User: The target is the phage gp6-like head-tail connector protein from Clostridium.

Target sequence: MDLEQVKKFLRVDFSEDDTYITLLIDVAKEYIVDAVGKYDETSARYKLLLFNIVSTLYENRQYTIDRSNEKVAYTLKSIILQLQL

Starting nanobody, numbered sequentially: QVQLQESGGGLVQAGGSLRLSCAASGSISSFYSMGWYRQAPGKEREFVAAILRSGSTYYADSVKGRFTISRDNAKNTVYLQMNSLKPEDTAVYYCAVLESSYSFRFYWGQGTQVTVSS

The predicted pose of the binder on its target:
């Protein structure tokens, strides 16, 4: 479920990155659980959070050292604060 | 600040084995993932293998069954055991970690050359 949904969000229609994307999904879930305490796969806000984390990591797969993911961090902090309340 | 020190690269004949090591400053339990990536001349850097904080492991299809990633938390070190090496495994291998902070900061090693002769 999550892999095909995430691939559609990323506009990836090939399978060569399936394992890498699966890794990124699992990293994103661990991050969300660390930040919020749980991951609710039925919640649109949790899914949006997941998609944004994975998209950011996937777009940066060249792993440039000079850029942090600051735009994603600001967006995620806002959503995370709302979910913690 | 995280520093990564890679070792174990070299020249090996096809069918041979190498073991790469990547020692990290700081506790590796604070990283979401530690992994290995490789880049051959003229090609994009590609994912090879990763191990998550949970212990779950991931392998690119091209190395599955031949490479094994593992870690030693006491030594802050991640390993890549590479068996049944092929000439197409020739590349610079990079260790990378994803920090557990909200910034998603990546740290990369300098790379170690692996050359597999036919």
């Amino acid at each position: 479920m999550d892999l095909e949904q995430v691939k559609k969000f990323l506009r990836v229609d090939f399978s060569e990155d399936d394992t890498y994307i699966t890794l990124l999904i699992d990293v994103a879930k661990e991050y969300i659980v660390d930040a919020v305490g749980k991951y609710d796969e039925t919640s649109a806000r949790y899914k949006l959070l997941l998609f944004n984390i994975v998209s950011t990591l996937y777009e940066n797969r060249q792993y440039t050292i000079d850029r942090s993911n600051e735009k994603v961090a600001y967006t995620l902090k806002s959503i995370i604060l709302q979910l913690q309340l | 600040q995280v520093q990564l020190q890679e070792s174990g690269g070299g020249l090996v004949q096809a069918g041979g084995s190498l073991r790469l090591s990547c020692a990290a400053s700081g506790s590796i339990s604070s990283f979401y993932s530690m992994g290995w990536y490789r880049q051959a001349p003229g090609k994009e850097r590609e994912f090879v293998a990763a191990i998550l904080r949970s212990g779950s492991t991931y392998y690119a299809d091209s190395v599955k069954g031949r490479f094994t990633i593992s870690r030693d938390n006491a030594k802050n070190t991640v390993y890549l055991q590479m068996n049944s090496l092929k000439p197409e495994d020739t590349a610079v291998y990079y260790c990378a970690v994803l920090e557990s902070s909200y910034s998603f900061r990546f740290y990369w090693g300098q790379g170690t050359q692996v050359t597999v002769s036919s």

Expert: Every structure and binding outcome here is a computed prediction, with nothing measured experimentally.

User: What do the nanobody swaps R53K and R105L do?

Expert: The candidate ranks level with the start, which remains the best design so far. In CDR2, Lys53 keeps the positive charge and the salt bridge that Arg53 makes with the target's Asp34. In CDR3, Arg105 only grazes target Ser68 and Leu105 only grazes Asn69, so little seems at stake there.

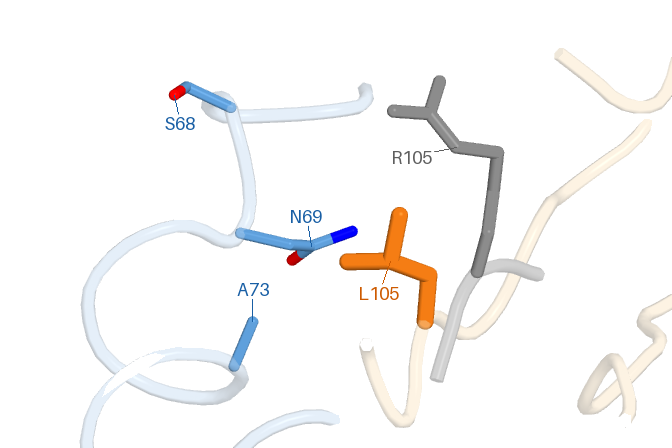
R105L near target Ser68, Asn69 and Ala73, with the old side chain gray, the new one orange and target residues blue. Dashes in these pictures mark polar contacts in a single prediction; some don't hold up in repeat predictions, and the text doesn't count them.

User: How about S54Y with Y102N?

Expert: Predicted affinity is essentially unchanged, and neither swap is kept. Tyr54 in CDR2 rests against the target's Glu30, which serine hardly reaches. In CDR3, the small Asn102 gives up tyrosine's packing on target Tyr31 and Lys77. The gain and loss may cancel.

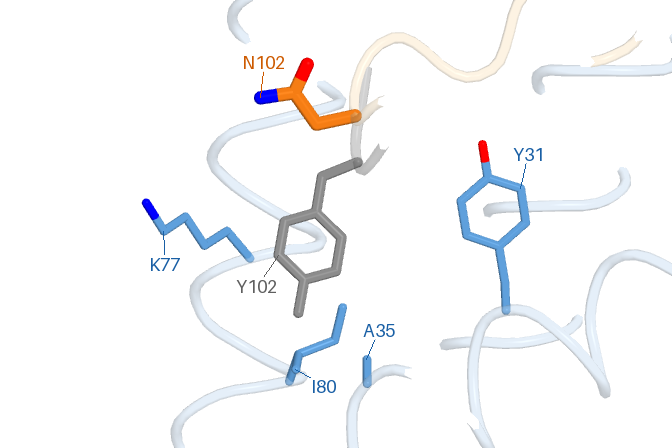
Y102N with target Tyr31, Ala35, Lys77 and Ile80.

User: And R53S with F104D?

Expert: This candidate underperforms the start in silico and is dropped. It has no reliable pose, so only the old contacts offer clues. Serine cannot reproduce Arg53's salt bridge to target Asp34. Phe104 in CDR3 lies against the target's Tyr31, Ile53, Leu57 and Leu76, a greasy patch where burying a charged aspartate is probably costly.

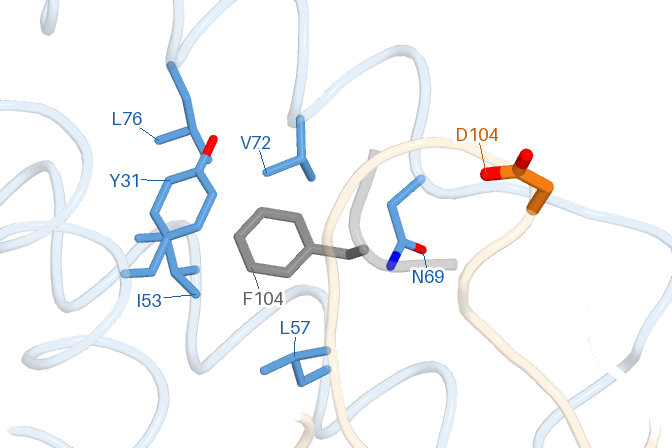
F104D laid onto the earlier design's pose, near target Tyr31, Ile53, Leu57 and Leu76.

User: What happens with L98F and F106W?

Expert: The modelled interaction gets stronger, making this the best design so far. Both original CDR3 residues pack only on the target's Leu57. Phe98 now also reaches Val27, while Trp106 spreads across Leu24, Leu57 and Asn60, hydrogen bonding to Tyr20, Asn60 and the Leu57 backbone. Larger rings plausibly fill this surface better, and tryptophan brings a hydrogen-bond donor that phenylalanine lacks. Their separate contributions are unknown.

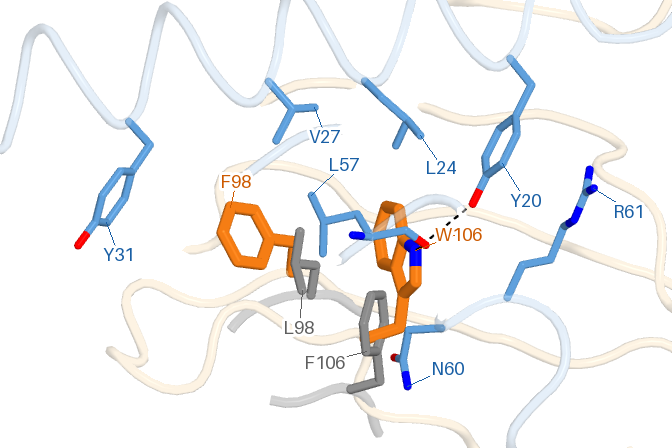
L98F and F106W with target Tyr20, Leu24, Val27, Leu57 and Asn60.

User: Building on that, what about S33K and Y59R?

Expert: The candidate ranks far worse, with no dependable pose, and is discarded. Ser33 in CDR1 sits at the edge of contact with the target's Leu23 and Val27, where a long, charged lysine may fit poorly. Tyr59 in CDR2 merely brushes target Thr19, so its contacts say little about arginine's effect.

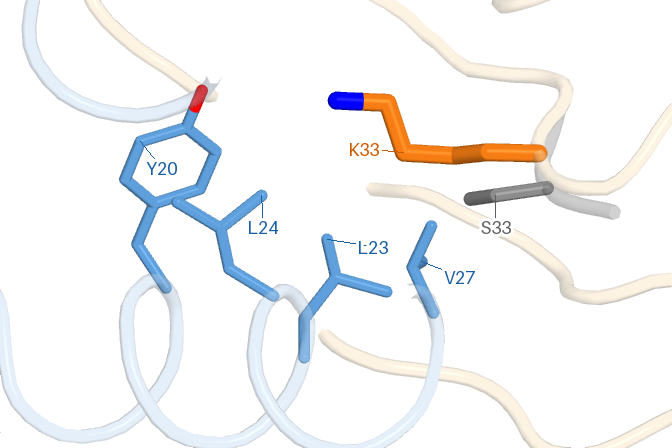
S33K near target Tyr20, Leu23, Leu24 and Val27.

User: How does R53S fare alongside F104Y?

Expert: Predicted affinity is much lower, so both swaps are left behind. In the best design so far, Arg53 forms salt bridges with the target's Glu30 and Asp34; Ser53 offers just a hydrogen bond to Glu30. Tyr104 keeps target Tyr31 and Leu76 but trades Ile53 for Ala73, perhaps because its hydroxyl suits the nonpolar patch poorly. Either swap could be responsible.

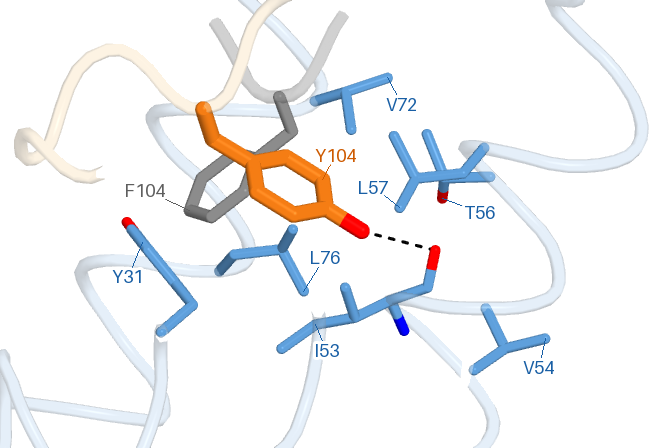
F104Y with target Tyr31, Ile53, Leu57 and Leu76.

User: What about Y32F and S100R?

Expert: This candidate outperforms the best design so far in silico and takes its place. Phe32 in CDR1 preserves tyrosine's packing on the target's Glu30, Tyr31 and Asp34, but loses the hydrogen bond to Asp34. In CDR3, Arg100 replaces a serine that scarcely meets the target and forms a salt bridge with that same aspartate. Exchanging a neutral partner for a charged one may suit this acidic spot.

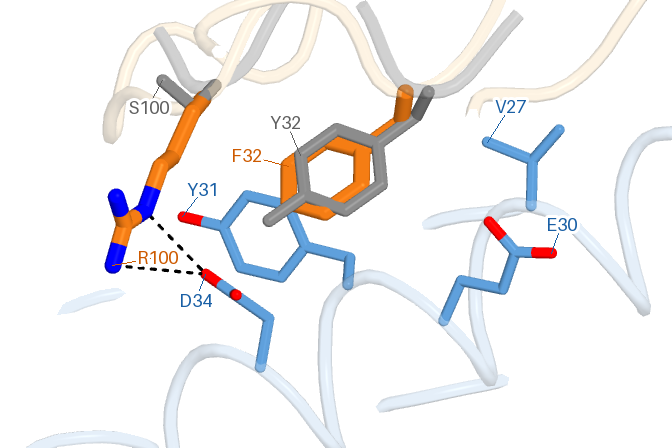
Y32F and S100R with target Val27, Glu30, Tyr31 and Asp34.

User: What comes of Y59N with F104Q?

Expert: The modelled interaction gets much weaker, and the pair is not kept. Asn59, like tyrosine, only skims the target's Thr19. Phe104 by now contacts target Tyr31, Ile53, Ala73, Leu76 and Ile80, whereas Gln104 holds only Tyr31. Its new hydrogen bond there seems poor compensation for the lost hydrophobic packing.

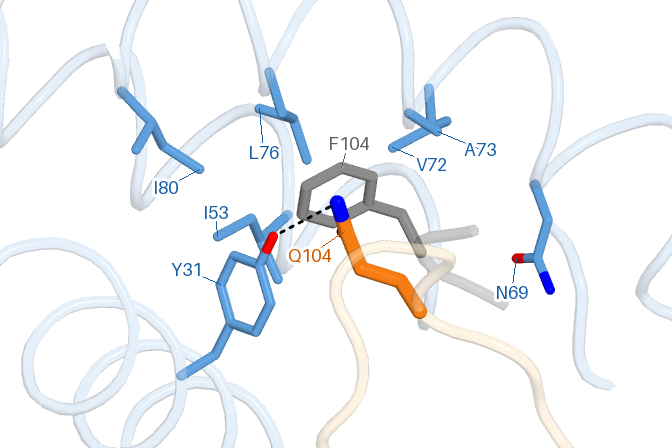
F104Q with target Tyr31, Ile53, Ala73, Leu76 and Ile80.

User: And R100Y with F104G?

Expert: The candidate ranks far worse and is set aside. Tyr100 packs on the target's Glu30, Tyr31 and Asp34 and hydrogen bonds to Glu30, but gives up the salt bridge. Gly104 has no side chain to cover the hydrophobic patch, and the nanobody's Phe32 loses packing too. These losses probably outweigh what tyrosine adds.

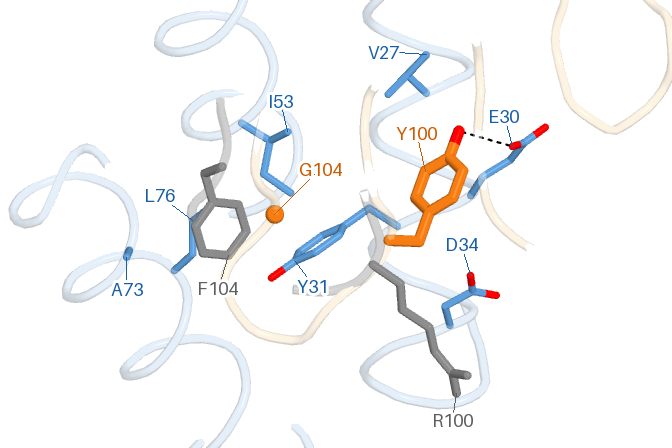
R100Y and F104G with target Glu30, Tyr31, Asp34, Ile53 and Leu76.

User: What does F104Y do together with W106F?

Expert: It underperforms by a wide margin in silico, leaving the best design so far in place. Tyr104 retains the target's Tyr31, Ile53 and Leu76 but loses Ala73 and Ile80. Phe106 packs only on target Leu57, with all of tryptophan's hydrogen bonds gone. Aromatic character alone appears insufficient for this pair of positions.

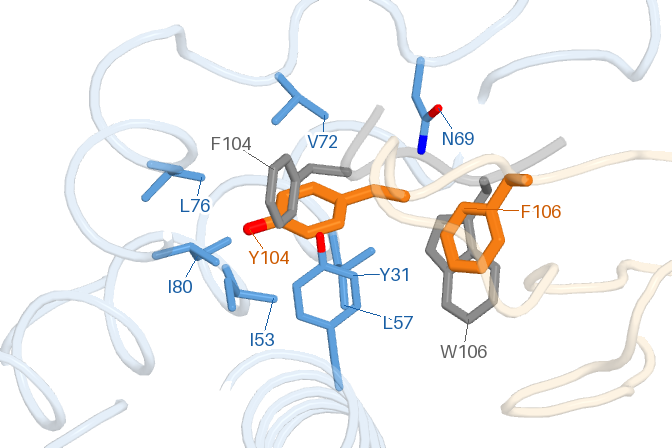
F104Y and W106F with target Tyr31, Ile53, Leu57, Leu76 and Ile80.

User: How do A50N and E99A fare?

Expert: Predicted affinity is higher, and this becomes the best design so far. The contacts hardly explain it. Asn50 in CDR2 packs on the target's Leu23 just as alanine does, and CDR3 position 99 stays marginal to target Tyr31, though the nanobody's Ser33 now settles against Val27. Removing a negative charge near an acidic target surface might help, but that is conjecture.

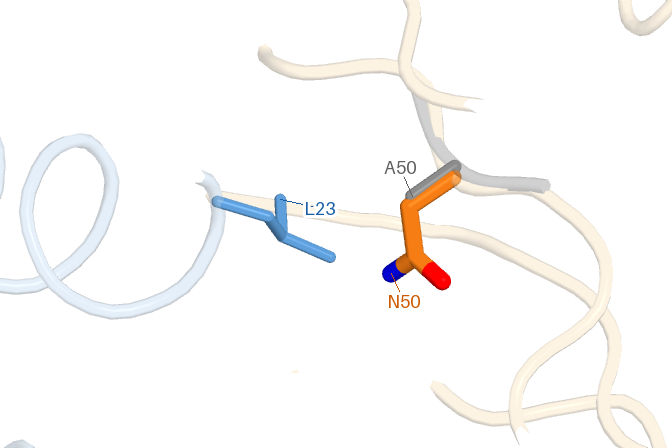
A50N beside target Leu23.

User: From there, what about Y58S and F98R?

Expert: The candidate ranks far worse and is dropped, with no trustworthy pose to inspect. Tyr58 in CDR2 normally packs on the target's Leu23 and Asp26 and hydrogen bonds to Asp26, a reach serine probably cannot match. Arg98 would put a charge where phenylalanine lies against target Val27, Tyr31 and Leu57.

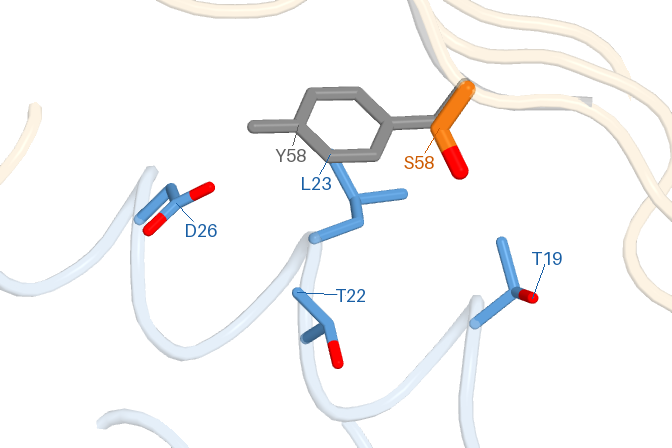
Y58S laid onto the earlier design's pose, near target Thr19, Thr22, Leu23 and Asp26.

User: And S33F with Y58N?

Expert: Predicted affinity is far lower, so neither is kept. The pose is again uncertain. A bulky Phe33 may crowd the target's Val27, which little Ser33 already touches. Asn58 can hydrogen bond, but lacks the length and ring that let tyrosine engage both Leu23 and Asp26 on the target.

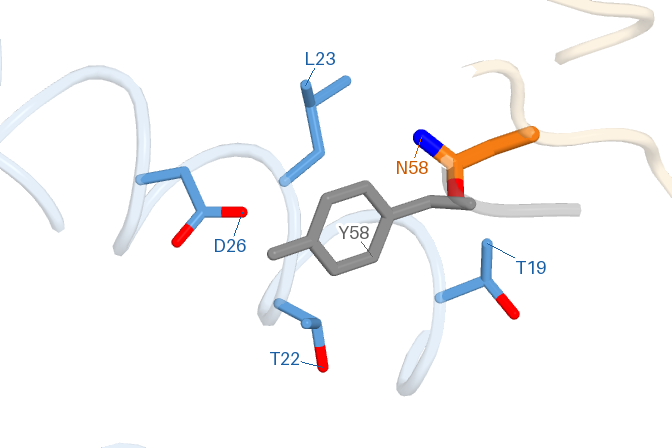
Y58N near target Thr19, Thr22, Leu23 and Asp26.

User: What happens with Y102V and F104L?

Expert: The modelled interaction gets weaker, and the best design so far stands. Val102 makes no lasting contact, whereas tyrosine packs on the target's Lys77 and Ile80. Leu104 keeps target Tyr31 and Leu76 but misses Ile53, Ala73 and Ile80. Both replacements are hydrophobic, which suggests that size and shape matter here too.

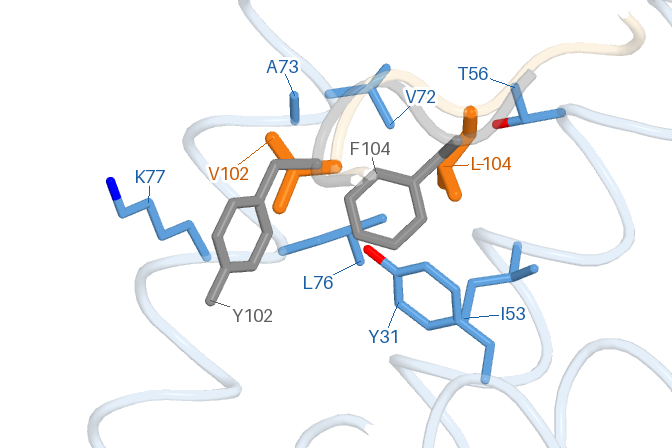
Y102V and F104L with target Tyr31, Ile53, Ala73, Leu76 and Lys77.

User: How about Y59D and F98S?

Expert: This candidate underperforms in silico and is not carried forward. Asp59 stays peripheral to the target's Thr19. Ser98 only grazes target Val27 and Tyr31 and loses Leu57, all of which phenylalanine covers, while the nanobody's Ser33 and Leu52 also slip off Val27. Thinner hydrophobic packing is the likelier cause, although the added charge could contribute.

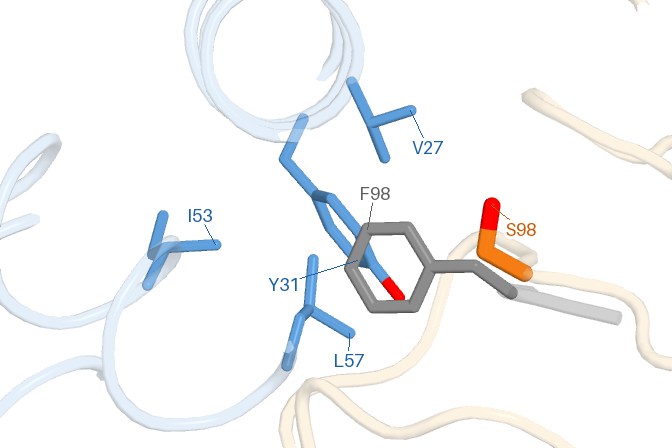
F98S with target Val27, Tyr31, Ile53 and Leu57.

User: What do Y59S and A99V do?

Expert: The candidate ranks about the same, so the best design so far is retained. Ser59 and Val99 have only glancing contact with the target's Thr19 and Tyr31 respectively, like the residues they replace. Both positions appear to tolerate these modest, uncharged side chains.

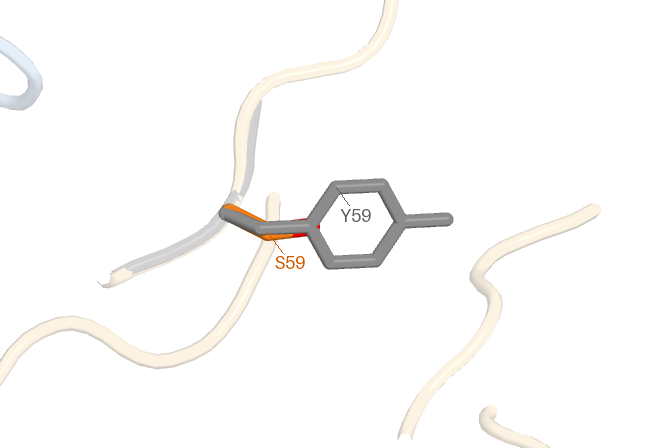
Y59S, with no target residue close enough to be drawn.

User: And Y58I with W106Y?

Expert: The modelled interaction gets far weaker, no convincing pose emerges, and the candidate is discarded. Ile58 has no hydroxyl to offer the target's Asp26. Tyr106 has a smaller ring and a differently placed donor, so it may fail to match tryptophan's fit among target Tyr20, Leu24, Leu57 and Asn60.

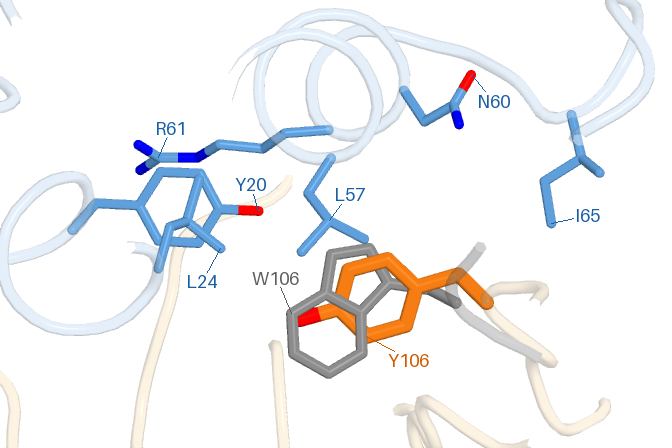
W106Y near target Tyr20, Leu24, Leu57 and Asn60.

User: Which design comes out best overall?

Expert: The one carrying L98F, F106W, Y32F, S100R, A50N and E99A. It ranks far better than the start, and its interface is predicted with confidence.

Its sequence is: QVQLQESGGGLVQAGGSLRLSCAASGSISSFFSMGWYRQAPGKEREFVANILRSGSTYYADSVKGRFTISRDNAKNTVYLQMNSLKPEDTAVYYCAVFARSYSFRWYWGQGTQVTVSS

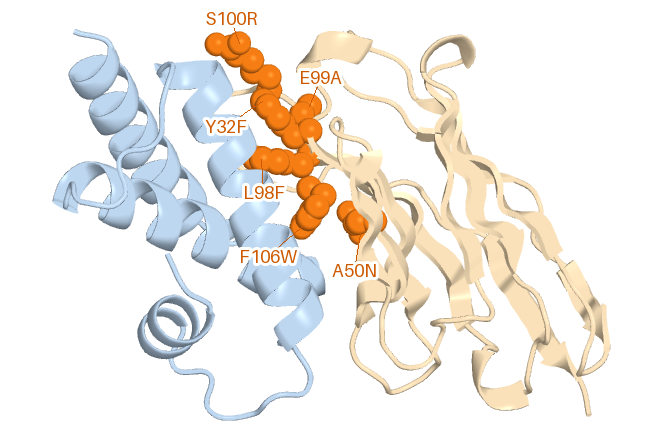
The final complex, with the target pale blue, the nanobody pale orange and side chains that differ from the start as orange spheres.

User: What does this target want from a binder?

Expert: The predictions favor large aromatic side chains across its mostly helical face. In the nanobody's CDR3, Phe98 covers target Val27, Tyr31 and Leu57, Phe104 fits the patch around Ile53 and Leu76, and Tyr102 reaches Lys77 and Ile80. Trp106 combines packing with hydrogen bonds around target Tyr20, Leu57 and Asn60. Tyr58 in CDR2 likewise supplies a ring for target Leu23 and a hydroxyl for Asp26, while framework Tyr37 and Phe47 rest on target Tyr20.

At the target's acidic Glu30 and Asp34, the predictions favor positive charge from nanobody positions 53 and 100, with Phe32 packing alongside. Lysine appears to serve as well as arginine at 53.

They disfavor smaller or charged replacements at nanobody positions 58, 98, 104 and 106, bulk at 33, and even an added hydroxyl at 104. Positions 59, 99 and 105 look more peripheral. Because the swaps all come in pairs, these preferences are inferred from recurring patterns and contacts, and no single swap's effect is established.